Biochemist: What is the target, and where does the binder sit?

Structural biologist: It is a DUF7665 domain-containing protein from Xanthomonadales, possibly just one domain. The site is a mostly helical stretch, with neighbouring loops and strands.

Biochemist: The target sequence is: MASLDQQAFEADVNSGAFLNGSLSGRWGLLDSLSWPHALIWVRAGDGSRVVLRFELSNYPRTAPTAQPWDPASNAPLSPALWPRGEARVSAAFNPNWNASALYIPCDRVAIQGHEVWRHQHPSMLWDPAVGIHRYVRVVSDLLGSPDYACAQ

The starting design, a 68-residue minibinder, is: MNQKIIEKLRREARKAKNKEKRSVLKRYVRWLGKQLGFTDDSIEEFVETVEELVEKYAAEEAAAKAAQ

The predicted pose of the binder on its target:
């Protein structure tokens, strides 16, 4: 029997918003759910998949944090292989800042100490009513933007 | 679970080769969204995604024929 937090996550990945992204090939849940962790891939502008490992403790009340992941080895993705680019992409995928989090307003770790982002980037903030689709959409927008260069 | 739904919708989008079949598919998608409890906004986005897939697969088929 899954916890209430896990049940909320499972409902959100079966939401219309999440399923639409999966149907269109923009993202997808991998079969390796191991609560409180999940693997979700996000398609980047070069057609590659960036796999993220989410830490989902206290979902959805608390924002998740995510890190690039290598699903073949089931281990953190080497920093040398992280998505690259300009501006917001290089800032968001910054292993020198934190190899276990993304530097974006919807990330539990990144939002700490950046309260000004609540005014500057309200559409990127974590919203428990939207859930995981919010985080995945923010990442998809970054990886599909002109600032993205390549994951390889 | 949701992967089977996605796979079925992709198969049906490839098969929807005329206006009548496309209309039937859109009605099915709306019905399915309601059964799954999607919001009205999400249902409309779902229908638009299926329409885009129909057009994408039709364009792929046309391109493949042109390359023969």
């Amino acid at each position: 029997m899954a916890s209430l937090d896990q049940q909320a996550f499972e409902a959100d990945v079966n939401s219309g918003a999440f399923l639409n992204g999966s149907l269109s090939g923009r993202w997808g849940l991998l079969d390796s759910l191991s609560w409180p962790h999940a693997l979700i891939w996000v398609r980047a502008g070069d057609g590659s998949r960036v796999v993220l490992r989410f830490e989902l403790s206290n979902y959805p009340r608390t924002a998740p944090t995510a890190q690039p992941w290598d699903p073949a080895s089931n281990a953190p993705l080497s920093p040398a292989l992280w998505p690259r680019g300009e501006a917001r992409v290089s800032a968001a995928f910054n292993p020198n800042w934190n190899a276990s989090a993304l530097y974006i307003p919807c990330d539990r770790v990144a939002i700490q100490g950046h309260e000004v982002w609540r005014h500057q980037h309200p559409s990127m903030l974590w919203d428990p009513a939207v859930g995981i689709h919010r985080y995945v959409r923010v990442v998809s927008d970054l990886l599909g933007s002109p600032d993205y260069a390549c994951a390889q | 679970m949701n992967q089977k739904i996605i796979e079925k919708l992709r198969r049906e989008a490839r098969k929807a080769k005329n206006k009548e079949k496309r209309s039937v598919l859109k009605r099915y998608v709306r019905w399915l969204g309601k059964q799954l409890g999607f919001t009205d906004d999400s249902i409309e986005e779902f229908v638009e995604t299926v329409e885009e897939l129909v057009e994408k697969y039709a364009a792929e088929e046309a391109a493949a024929k042109a390359a023969q």

Structural biologist: Every structure, gain, loss and tie here is computed, not measured.

Biochemist: The first step changes the binder with I6M and E45S. Gain or loss for binding?

Structural biologist: A predicted loss. Ile6, in the binder's first helix, rests against target Leu19, Ser22 and Leu23, while Glu45, in its third helix, grazes target Asn20. The variant cannot be placed reliably, and neither change can be blamed alone.

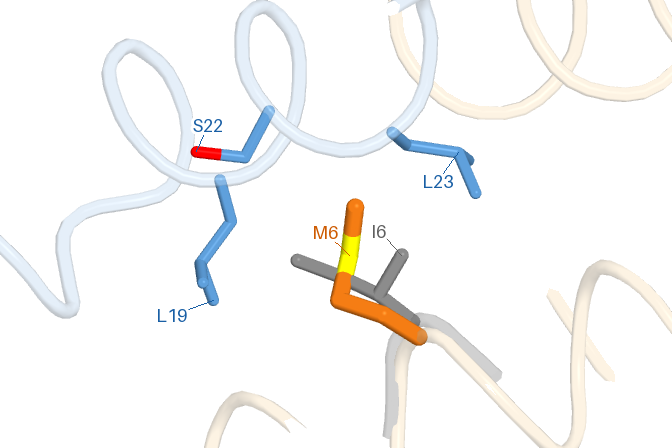
I6M beside target Leu19, Ser22 and Leu23, with the old side chain gray, the new one orange and target residues blue. Dashes in these pictures mark polar contacts in a single prediction; some don't hold up in repeat predictions, and the text doesn't count them.

Biochemist: Does M1H weaken or strengthen binding?

Structural biologist: Neither; predicted binding holds about steady. Met1, at the binder's tip, only brushes target Asn14, and histidine makes no lasting contact. Binder Asn2 loses its hydrogen bond to the backbone of target Val13, apparently at little cost.

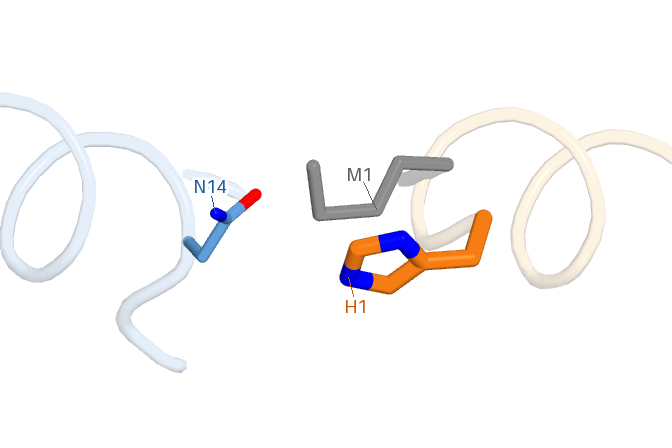
M1H near target Asn14.

Biochemist: Is F38S with T49F favourable or unfavourable?

Structural biologist: Strongly unfavourable, as modelled. Phe38, in a binder loop, covers target Ser15, Gly16 and Leu19, and Thr49, in the third helix, meets target Leu23 and Ser24. The variant has no dependable placement. Losing the ring or crowding position 49 could each be responsible.

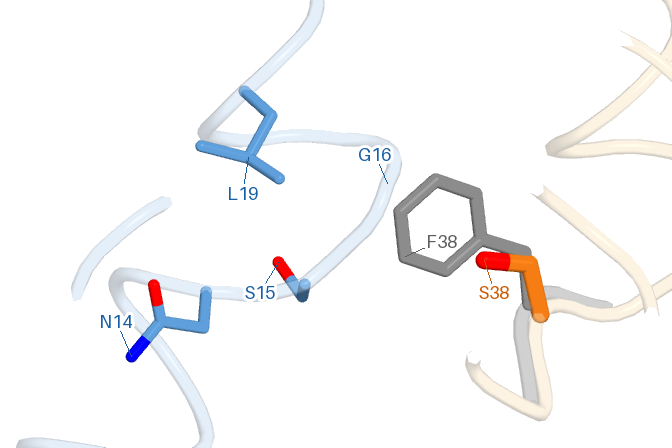
F38S laid onto the earlier design's pose, with target Asn14, Ser15, Gly16 and Leu19.

Biochemist: Are R10E and F46Y together a gain or a loss?

Structural biologist: A wash, by prediction. Binder Arg10, in the first helix, hydrogen-bonds to the backbone of target Ser22, and Phe46, in the third, lies against target Leu19, Asn20 and Leu23. Neither replacement keeps a steady contact, but the binder docks differently, so the tie says little about the original interface. We keep the starting design.

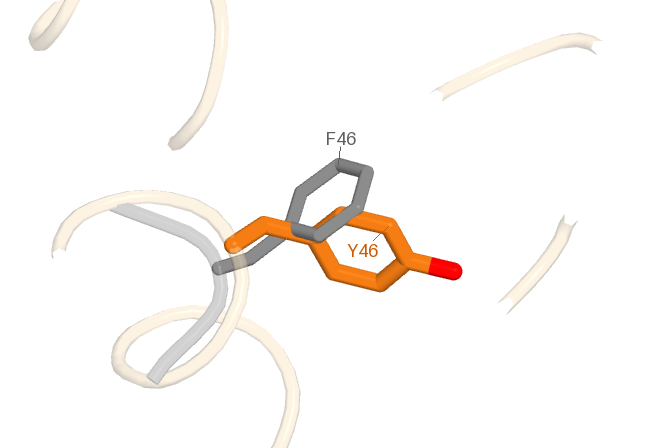
F46Y, with the old binder laid onto the new pose and no target residue close enough to draw.

Biochemist: Do S42E and T49A weaken or strengthen binding?

Structural biologist: They are predicted to weaken it. Ser42, in the binder's third helix, skims target Gly16 and Ala17, where a long, charged glutamate may fit poorly. Alanine also offers target Leu23 and Ser24 less surface than Thr49. The docking becomes uncertain, so both explanations are tentative.

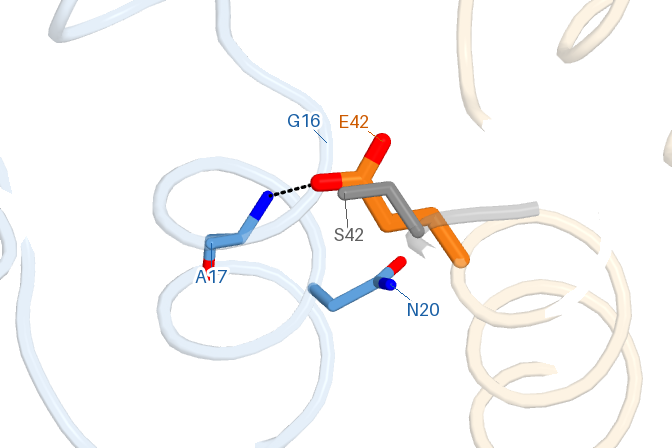
S42E near target Gly16, Ala17 and Asn20.

Biochemist: How about S42N with E45A: favourable or unfavourable?

Structural biologist: Favourable, in the prediction. Binder Asn42 settles against target Gly16, which serine only skimmed, while Ala45, like the glutamate, just grazes target Asn20. A slightly larger, neutral side chain may fill the space over the glycine, though shedding Glu45's charge could also help. Both changes carry forward into the best design so far.

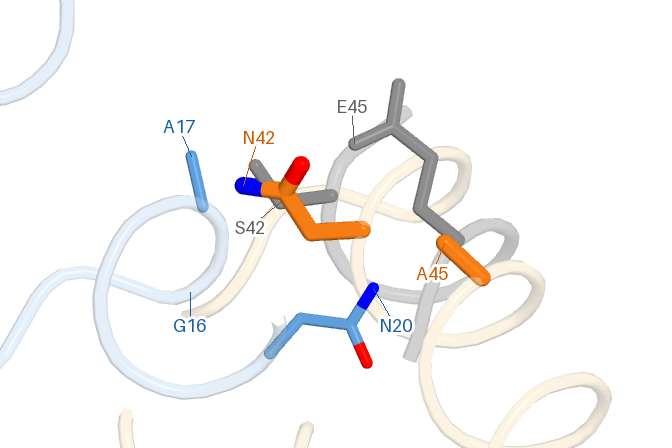
S42N and E45A with target Gly16, Ala17 and Asn20.

Biochemist: Is V50F a gain or a loss?

Structural biologist: A large predicted gain. Yet Phe50, in the binder's third helix, makes only glancing contact with target Leu23, as valine did. The differences lie elsewhere. Binder Asn2 trades its hydrogen bond to the Val13 backbone for one to target Asn14. Binder Gln3 gains a hydrogen bond to target Ser22 and contact with Gly28, while binder Arg10 loses its bond to the Ser22 backbone and Phe46 leaves Gly16. Perhaps the ring adjusts how the binder's helices sit together. V50F joins the best design so far.

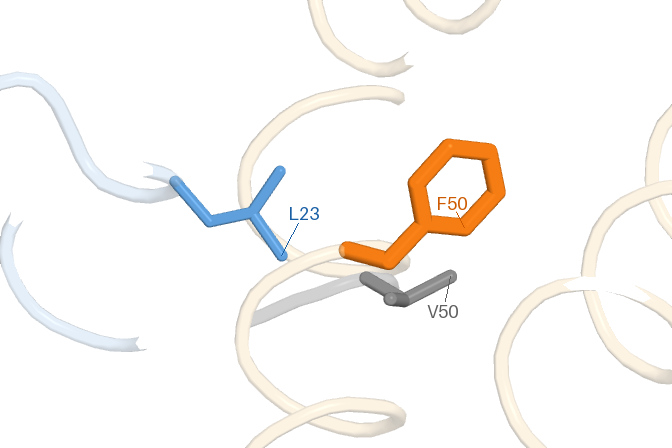
V50F near target Leu23.

Biochemist: Does R10E alone weaken or strengthen that design's binding?

Structural biologist: It sharply weakens predicted binding. Binder Arg10 now lies against target Leu23 and hydrogen-bonds to its backbone. It is also near target Arg43, so a negative charge might seem attractive. But Glu10 holds no contact, and binder Asn42 comes off Gly16. Glutamate cannot donate that hydrogen bond, which probably matters in this pose; the earlier tie involved another pose and a second change.

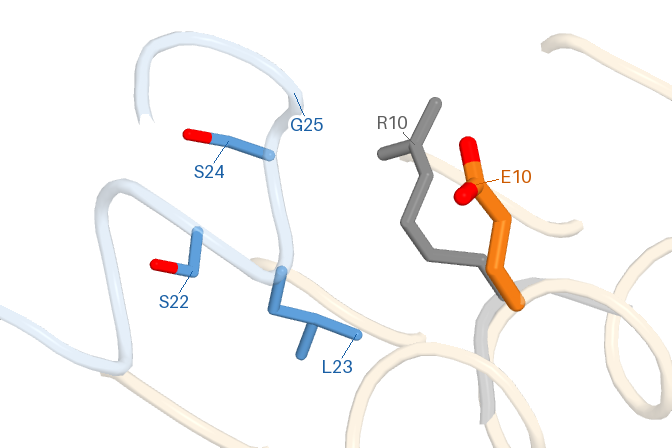
R10E with target Ser22, Leu23, Ser24 and Gly25.

Biochemist: Is F38Y favourable or unfavourable?

Structural biologist: Very unfavourable, as computed. Binder Tyr38 keeps contact with target Ser15 and Gly16 and adds hydrogen bonds to the backbone of Asn14 and Ser15. However, it gives up Leu19, and binder Asn42 loses Gly16. The new bonds apparently cannot replace that close packing.

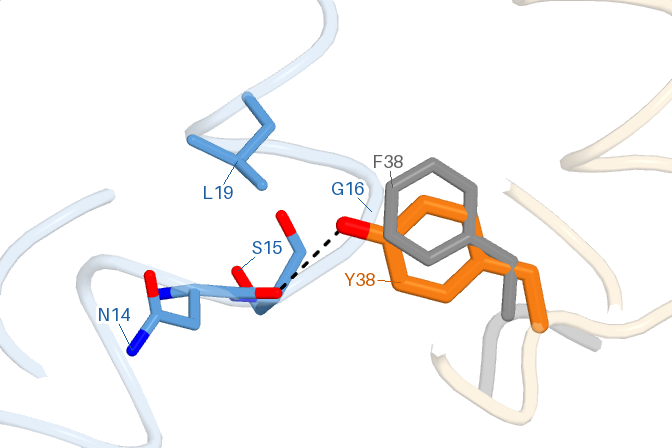
F38Y with target Asn14, Ser15, Gly16 and Leu19.

Biochemist: Would you call R10M a gain or a loss?

Structural biologist: A large modelled loss. Binder Met10 only brushes target Ser22 and Leu23. It removes the like charge near target Arg43 but, as with glutamate, forfeits the backbone hydrogen bond. Arginine's reach and donor groups seem worth the repulsion.

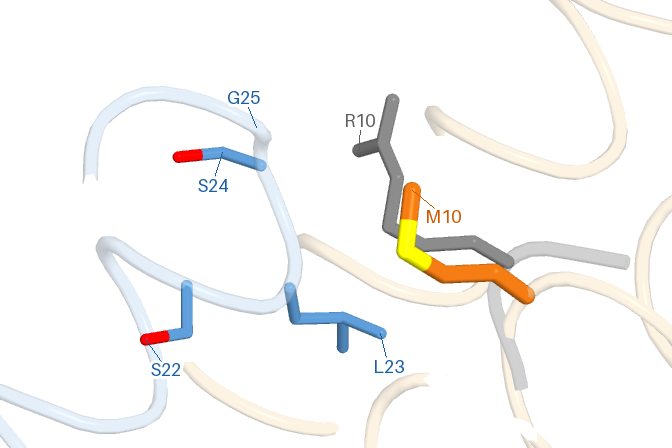
R10M with target Ser22, Leu23, Ser24 and Gly25.

Biochemist: Do L9Q and A45V weaken or strengthen binding?

Structural biologist: They weaken it greatly, by prediction. Leu9, in the binder's first helix, makes a hydrophobic contact with target Leu23, while Ala45 lies at the edge by target Asn20. No reliable pose emerges. Glutamine is a polar partner for leucine, and valine suits helices less than alanine does, so either could contribute.

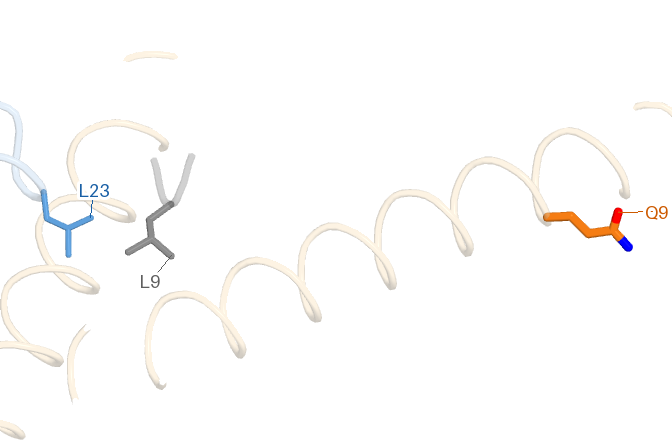
L9Q laid onto the earlier design's pose, with target Leu23.

Biochemist: And L9N: favourable or unfavourable?

Structural biologist: Strongly unfavourable in the model, again with uncertain docking. Here, replacing binder Leu9 is enough by itself. Both amides tried there suggest that the position needs a nonpolar side chain, for meeting target Leu23 or for supporting the binder's fold.

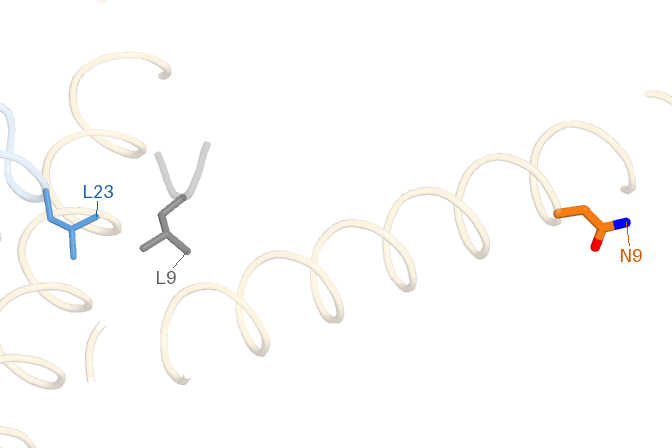
L9N laid onto the earlier design's pose, with target Leu23.

Biochemist: Is M1W with L53Y a gain or a loss?

Structural biologist: A large predicted loss. Binder position 1 has no persistent contact before or after. Leu53, in the third helix, lightly touches target Leu23; tyrosine loses that, and the binder docks differently. Such sparse contacts don't explain the size of the drop.

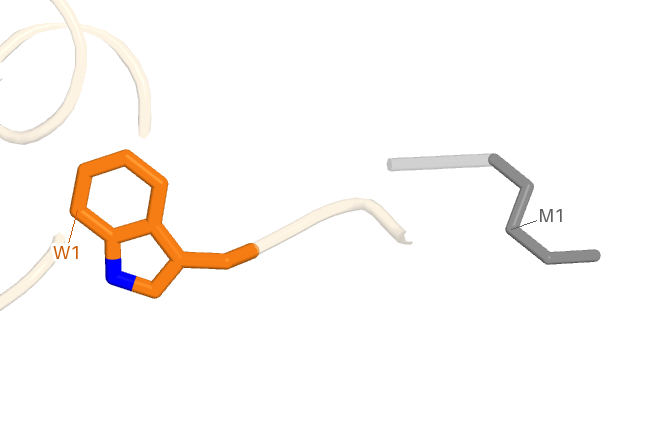
M1W, with the old binder laid onto the new pose and no target residue close enough to draw.

Biochemist: Do F38I and L53M weaken or strengthen binding?

Structural biologist: They are expected to weaken it greatly. The pose changes, with binder Ile38 off target Ser15, Gly16 and Leu19, and Met53 off Leu23. Branched isoleucine may be a poor substitute for a flat ring, though the two changes cannot be separated.

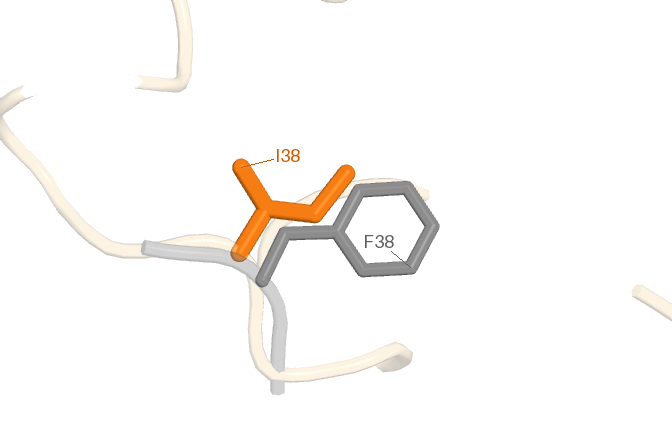
F38I, with the old binder laid onto the new pose and no target residue close enough to draw.

Biochemist: Is F38H favourable or unfavourable?

Structural biologist: Unfavourable, as predicted, though less so than tyrosine. Binder His38 stays against target Ser15 and Gly16 and hydrogen-bonds to the backbone of Asn14 and Gly16, but misses Leu19. Binder Ile6 also loses Leu19, and Leu9 loses Leu23. Again, a more polar ring seems to trade away valuable hydrophobic contact.

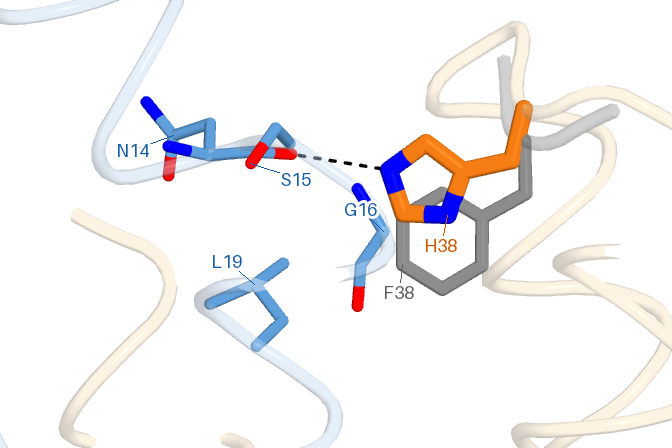
F38H with target Asn14, Ser15, Gly16 and Leu19.

Biochemist: Is I6T a gain or a loss?

Structural biologist: A large computed loss, although binder Thr6 still meets target Leu19, Ser22 and Leu23. Binder Gln3 loses a hydrogen bond to the backbone of target Leu29, and Arg10 no longer rests against Leu23 or sits near Arg43. Isoleucine's particular shape and nonpolar bulk may be what seats the first helix.

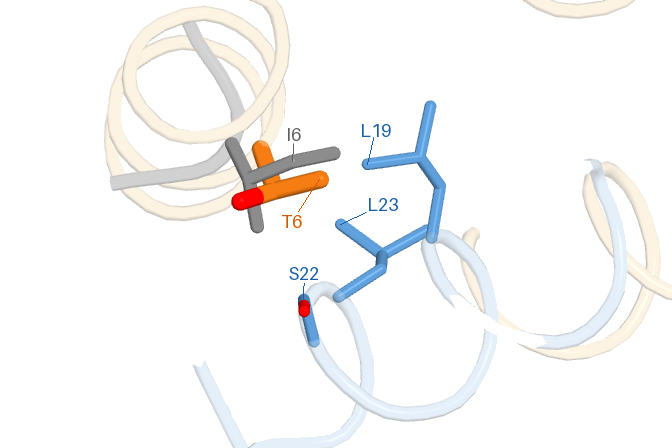
I6T with target Leu19, Ser22 and Leu23.

Biochemist: Which design comes out best overall?

Structural biologist: The one carrying S42N, E45A and V50F. It is predicted to bind far better than the start, with a confidently modelled interface.

Its sequence is: MNQKIIEKLRREARKAKNKEKRSVLKRYVRWLGKQLGFTDDNIEAFVETFEELVEKYAAEEAAAKAAQ

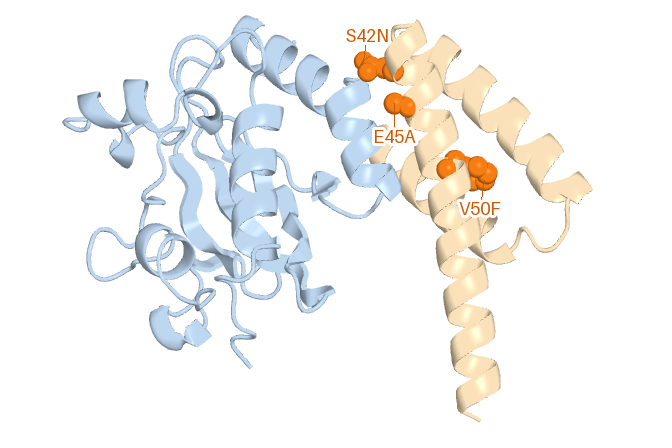
The whole final complex, with the target pale blue, the binder pale orange and side chains that differ from the start as orange spheres.

Biochemist: So what does this target want from a binder?

Structural biologist: The predictions favour nonpolar cover for target Leu19 and Leu23: binder Ile6 against both, Leu9 against Leu23, and Phe38 spanning Ser15, Gly16 and Leu19. Binder Phe46 and Thr49 also meet target Asn20 and Leu23, though neither is changed alone.

Around that core, they favour hydrogen-bonding side chains, notably binder Arg10 reaching the Leu23 backbone. Asn2 and Gln3, both untested, add bonds to target Asn14, Ser22 and Leu29. In the third helix, they favour Asn42 paired with Ala45, and phenylalanine at 50, whose benefit appears indirect.

They argue against polar replacements at binder positions 6 and 9, and against exchanging Arg10 for glutamate or methionine to relieve its repulsion in this pose. At position 38, avoid rings that gain hydrogen bonds at the expense of contact with target Leu19.